Client: I have a 63-residue minibinder for a rhodanese-like domain-containing protein from the Bacteroidota/Chlorobiota group.

Target: MPTTLTTISTDDLKDALEGEHPPVLINTLPREAHEAKHIPGSINVPTDDIEEVERLVPNKDAPIVVYCANADCDASPTAARTLEELGYTNVIDFEDGYAGWRQAGYPLTGEEA

Starting design: SLEELKREIMELILRAEEAAKKDPDAKFHVNVLKKRFYNNYDKLSEEELESIKAKLERIIRKQ

Computed backbone of the complex, before any changes:
Amino acid sequence: MPTTLTTISTDDLKDALEGEHPPVLINTLPREAHEAKHIPGSINVPTDDIEEVERLVPNKDAPIVVYCANADCDASPTAARTLEELGYTNVIDFEDGYAGWRQAGYPLTGEEA
Amino acid sequence: SLEELKREIMELILRAEEAAKKDPDAKFHVNVLKKRFYNNYDKLSEEELESIKAKLERIIRKQ
């Protein structure tokens, strides 16, 4: 039986980022898209380069939230499954992406935010 | 049945919360699963419920 990805709502992500133990937040879009706009506090690791997370986050049990543009974007679920294959045990996909974040009224940052 | 599976998940959440209470990383994961389950109680498919169950069981075993 295939296991579905763990997901998180926009409001729950906001609460988690403001809490005492925030996750590592990863924008999986290409660098240009990240520089244009991203959720405050995110680091950029494009899906094609997701193996770099092993260097950036050596703790395989650390909470990691991945996202991309919106619910139709495949970059973050693809990255999440690759991280699980690499042994990360606490990977969460923020399906609604930065579009959902903005739609909820939360700020984006970057050159075009 | 789906209702039996849901009751089993409710019990697993309590066990996972206890098992993870001294591990902030595991506690984060349990809380995400708990919120997904309770906020979508009548909307989750059997496949989604089985996935939540499996993840809770893994957290408990790891502790």

How does it sit?

Consultant: All structures and outcomes here are computed predictions, not laboratory measurements. The binder uses its second and third helices. On helix 2, Phe28 packs against the target's Ala16, Pro23, Pro63 and Ile92. Binder Asp25 hydrogen-bonds to target His21 and Asn59, binder His29 to target Asn90, and binder Lys35 forms a salt bridge with target Asp12. On helix 3, Lys55 hydrogen-bonds to the target's Thr4 backbone and Thr6, while Lys62 pairs with the target's Asp61.

Client: We are deciding which designs to keep. Should the H29L mutant bind worse than the starting design?

Consultant: No, it is predicted to bind better, and becomes the running best. Leucine gives up histidine's hydrogen bond to target Asn90 but still packs against that residue. Nonpolar contact seems worth more here than that bond.

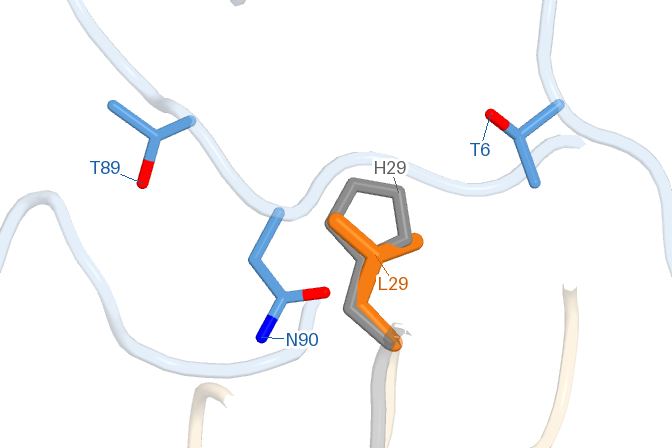
H29L near target Thr6, Thr89 and Asn90, with the old side chain gray, the new one orange and target residues blue. Dashes in these pictures mark polar contacts in a single prediction; only those that persist from model to model count as bonds in the text.

Client: Is binding lost with L29F+R36M?

Consultant: No, the model shows a large gain, and both mutations carry forward. Where leucine reached only target Asn90, Phe29 also covers Thr6 and Ile92. Binder Arg36 only grazed target Thr7, whereas Met36 packs against target Thr6, as binder Leu33 now does too. Broader nonpolar coverage probably helps, though neither mutation can be credited alone.

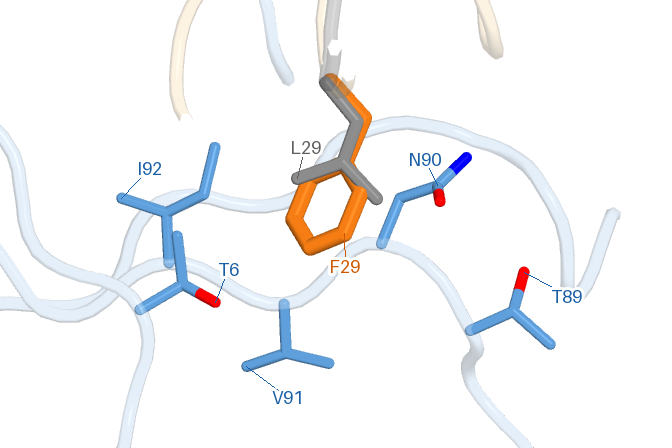
L29F beside target Thr6, Asn90 and Ile92.

Client: Is the effect of D25S+V32I on affinity positive, negative or null?

Consultant: Strongly negative, in the prediction. Ser25 still touches target Pro63, but loses aspartate's hydrogen bond to Asn59 and packing against Asp61. Ile32 keeps valine's contact with target Ile92 and adds Ile8. Serine may be too short for that loop, or isoleucine too bulky for its spot.

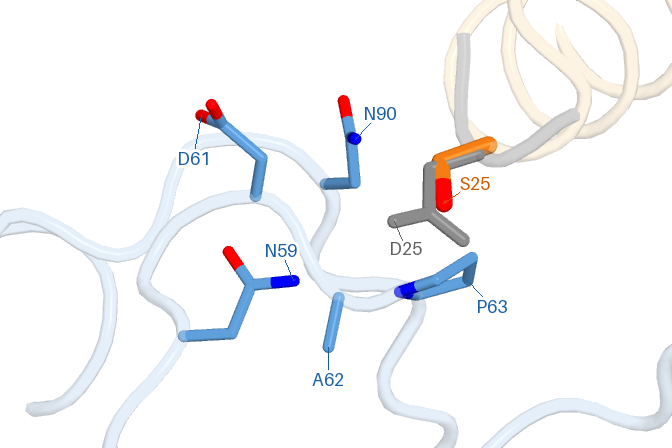
D25S with target Asn59, Asp61 and Pro63.

Client: Should K35R bind worse than the running best?

Consultant: No, it is expected to bind better, and becomes the running best. Both side chains pack against target Asp12 and form a salt bridge with it, so the contacts don't explain the gain. Arginine's flat, charged tip may simply fit the carboxylate better.

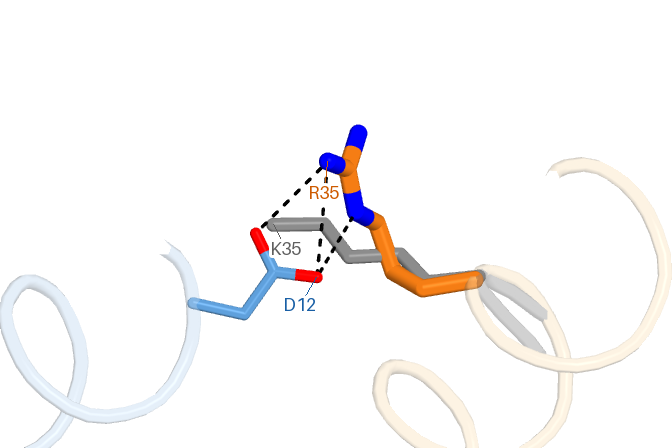
K35R next to target Asp12.

Client: Does D25P cost any binding?

Consultant: Yes, predicted binding declines sharply. Like serine, proline retains target Pro63 while letting go of Asn59 and Asp61. This mutation comes alone, so the position itself matters. Proline has no polar side chain to offer the loop and may also strain helix 2.

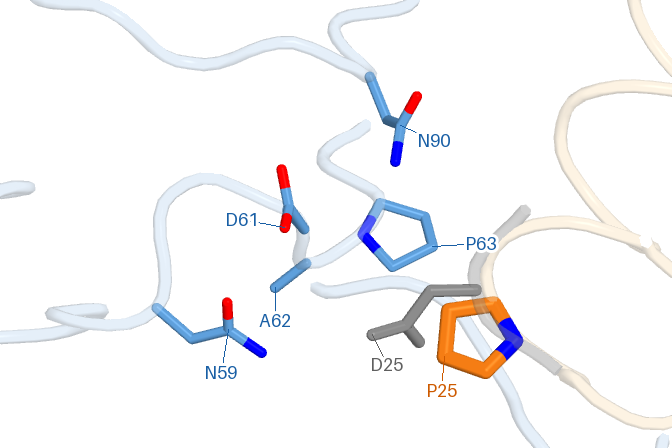
D25P with target Asn59, Asp61 and Pro63.

Client: Is R35H+K62I positive, negative or null for affinity?

Consultant: Negative by a wide computed margin. His35 touches and hydrogen-bonds to target Asp12, but arginine's salt bridge is gone. Ile62 loses lysine's bridge to target Asp61 and finds no lasting partner. Binder Asp25 also slips from target Asn59 and Asp61. Losing the charge pairs is the likely cause, though I can't divide the blame.

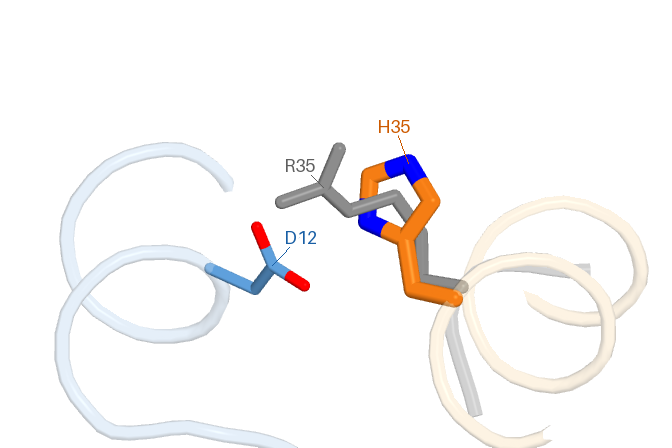
R35H facing target Asp12.

Client: Would you expect R35M to bind worse than the running best?

Consultant: Yes, much worse. Methionine is long and flexible like arginine but uncharged, and it only brushes target Asp12, with no salt bridge. That suggests length cannot stand in for positive charge.

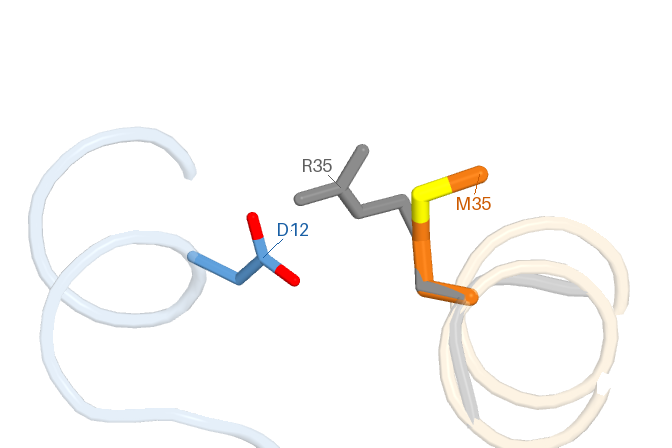
R35M beside target Asp12.

Client: Is binding lost with F29R?

Consultant: Yes, modelled binding falls steeply. Arg29 stays against target Asn90 and hydrogen-bonds to Thr89, but gives up the ring's packing on Thr6 and Ile92. Binder Leu33 also leaves target Thr6, and binder Arg58 leaves target Thr89. A charged side chain appears to be a poor cover for this patch.

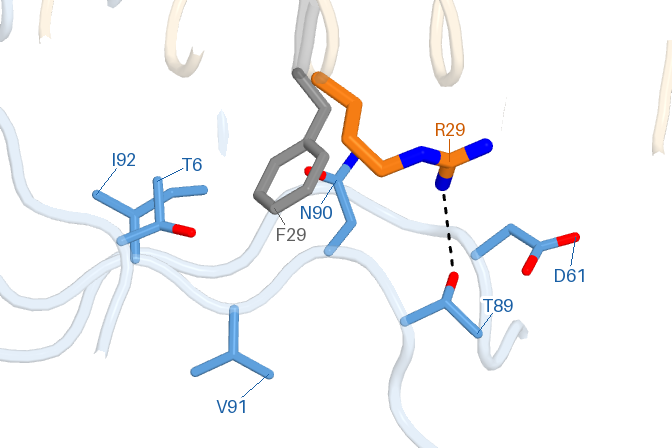
F29R among target Thr6, Thr89, Asn90 and Ile92.

Client: Which way does R35E move affinity, if at all?

Consultant: Far downward, by the prediction. Glutamate replaces the salt bridge with a negative charge close to the target's negative Asp12, so the two presumably repel. Binder Asp25 again loses its hold on target Asn59 and Asp61.

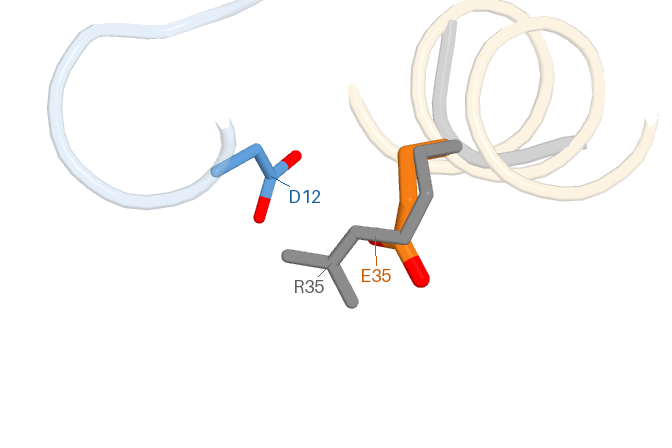
R35E near target Asp12.

Client: Should the F28L+R35K mutant bind worse than the running best?

Consultant: No, it should bind about the same, so the running best stands. Leu28 keeps target Pro23 and Pro63, trading Ala16 and Ile92 for Pro22. Lys35 preserves the salt bridge to target Asp12. Both retain the old residue's chemical character, which may explain the tolerance. Binder Asp25 loses target Asn59 and Asp61 here too, so that loss isn't always decisive.

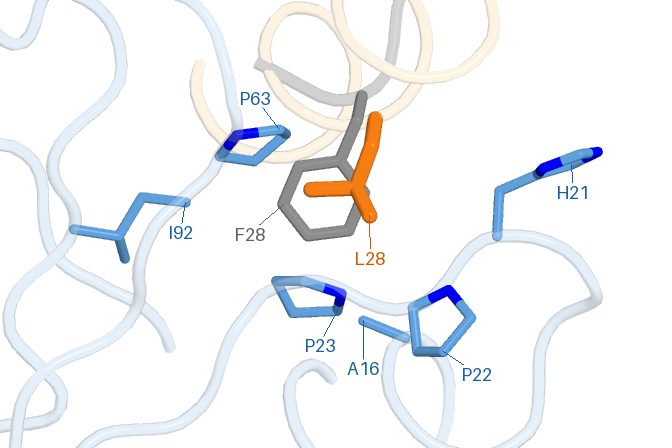
F28L among target Ala16, Pro22, Pro23, Pro63 and Ile92.

Client: Does binding suffer with L14E+V30A?

Consultant: No, the model shows a gain, and this mutant becomes the running best. Neither position 14 on helix 1 nor position 30 on helix 2 keeps a contact with the target, before or after. Binder Asn39 gains a hydrogen bond to target Asp12. The effect may be indirect, through how the helices settle, but the contacts don't establish that or single out either mutation.

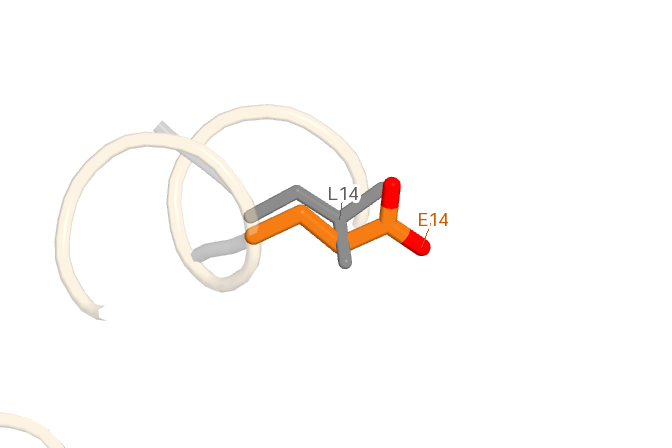
L14E, with no target residue close enough to be drawn.

Client: Is the effect of F29E+K55R positive, negative or null?

Consultant: Heavily negative in the model, which finds no reliable placement for the binder, so I can't describe new contacts. Glutamate puts a charge where Phe29 covered target Thr6, Asn90 and Ile92. Arginine stays positive but may not reproduce Lys55's bonds to target Thr4 and Thr6. Either could be responsible.

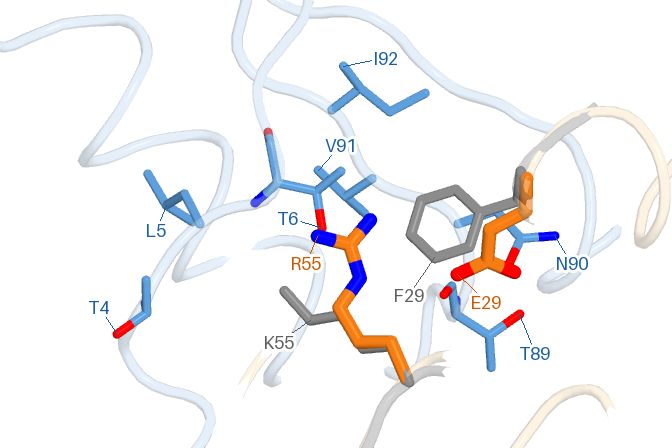
F29E+K55R laid onto the earlier design's pose, near target Thr4, Thr6, Asn90 and Ile92.

Client: Should F29Y+R35Y bind worse than the running best?

Consultant: Yes, it is predicted to bind far worse. Tyr29 keeps phenylalanine's packing and adds a hydrogen bond to target Thr6. Tyr35 rests against target Asp12 but cannot form the salt bridge. I suspect the missing charge, though this pair alone doesn't prove it.

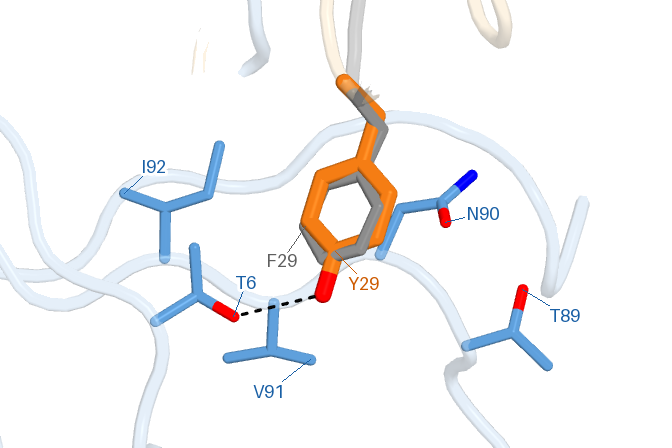
F29Y beside target Thr6, Asn90 and Ile92.

Client: Is binding lost with F28V+K55Q?

Consultant: Yes, expected binding drops greatly, and no dependable pose emerges. Valine may be too short to fill Phe28's place among target Ala16, Pro23, Pro63 and Ile92. Glutamine lacks the charge and some of the reach that Lys55 brings to target Thr4 and Thr6. The two effects can't be separated.

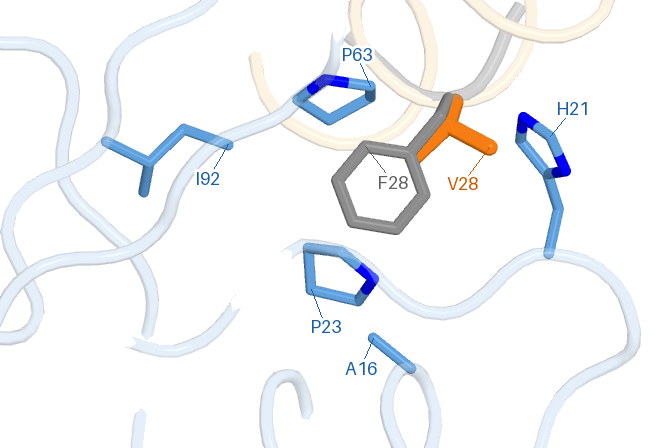
F28V laid onto the earlier design's pose, among target Ala16, Pro23, Pro63 and Ile92.

Client: Does K55T raise affinity, lower it or leave it alone?

Consultant: It lowers predicted affinity a great deal. Lysine hydrogen-bonded to the target's Thr4 backbone and Thr6, while threonine holds no lasting contact, probably because it is too short. Binder Asp25 and Asn39 also lose their bonds to target Asn59 and Asp12, respectively.

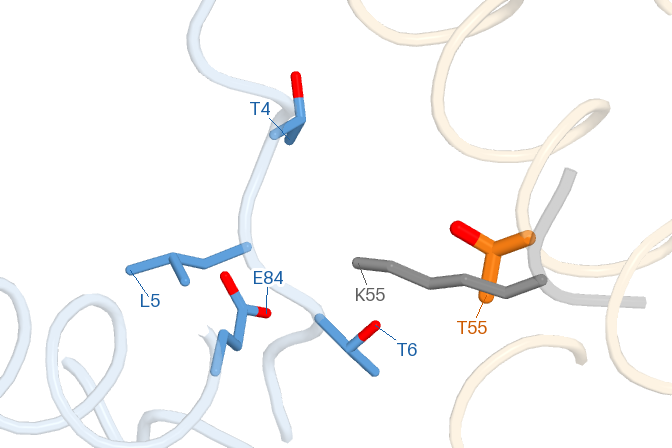
K55T near target Thr4, Leu5 and Thr6.

Client: Should F29Y on its own bind worse than the running best?

Consultant: No, the prediction is about the same, so Phe29 stays. The ring still covers target Thr6, Asn90 and Ile92. Tyrosine adds hydrogen bonds to target Thr6 and the Val91 backbone, while binder Asn39 loses its bond to target Asp12. This tolerance points to R35Y as the damaging mutation in the earlier pair.

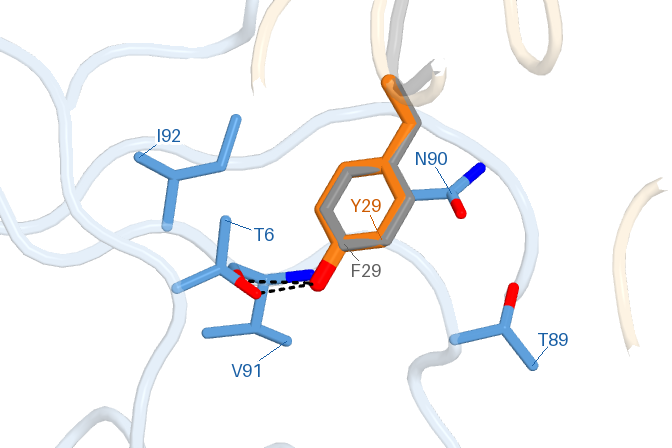
F29Y with target Thr6, Asn90, Val91 and Ile92.

Client: Does K55L give up binding?

Consultant: Yes, computed binding declines severely, leaving no trustworthy pose. Leucine's side chain cannot donate the hydrogen bonds that lysine makes to target Thr4 and Thr6. Together with the threonine result, this suggests the position needs both reach and a suitable donor at its tip.

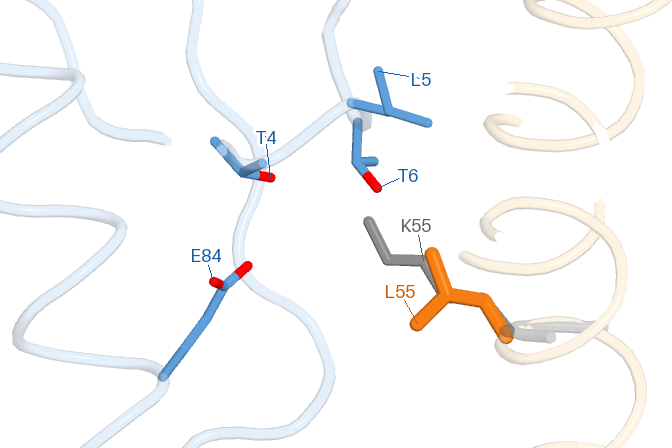
K55L near target Thr4, Leu5 and Thr6.

Client: Is the effect of E50M on affinity positive, negative or null?

Consultant: Essentially null in the model, and the mutation isn't kept. Neither glutamate nor methionine at this helix 3 position holds a contact with the target, which probably explains the indifference.

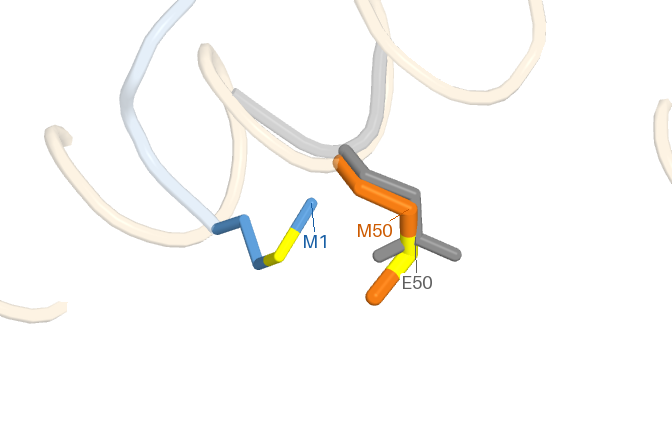
E50M near target Met1.

Client: Which design comes out best overall?

Consultant: The one carrying L14E+H29F+V30A+K35R+R36M. It is predicted to bind far better than the start, with a confidently modelled interface.

Final design: SLEELKREIMELIERAEEAAKKDPDAKFFANVLKRMFYNNYDKLSEEELESIKAKLERIIRKQ

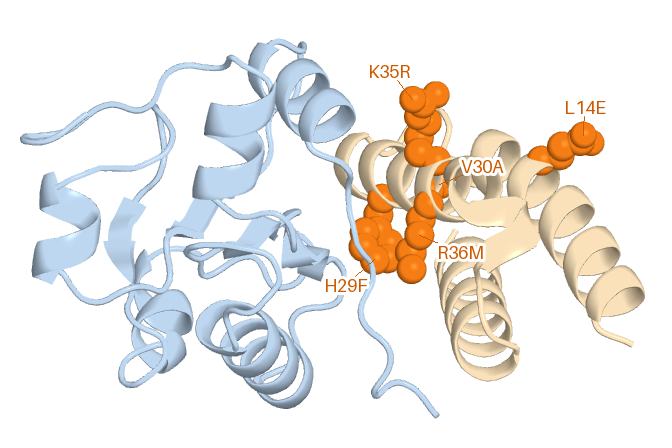
The final complex, with the target pale blue, the binder pale orange and side chains that differ from the start as orange spheres.

Client: So what does this target want from a binder?

Consultant: The predictions favor a nonpolar center with polar anchors around it. Binder position 29 does best with an aromatic ring, phenylalanine or tyrosine, over target Thr6, Asn90 and Ile92. Position 28 suits a sizeable hydrophobic residue against target Pro23 and Pro63, with leucine tolerated alongside Lys35. Binder Val32, Leu33 and Met36 extend that packing.

Around the center, they favor a positive charge at binder position 35 for target Asp12, preferably arginine. They also favor Lys55 for target Thr4 and Thr6, and Asp25 for target His21 and Asn59. Binder Lys62 is worth keeping opposite target Asp61, although it only changes as part of a pair.

The predictions argue against neutral or acidic residues at 35, charge at 29, proline at 25, and short or nonpolar replacements at 55. They also give little reason to chase extra hydrogen bonds at the expense of packing or a salt bridge.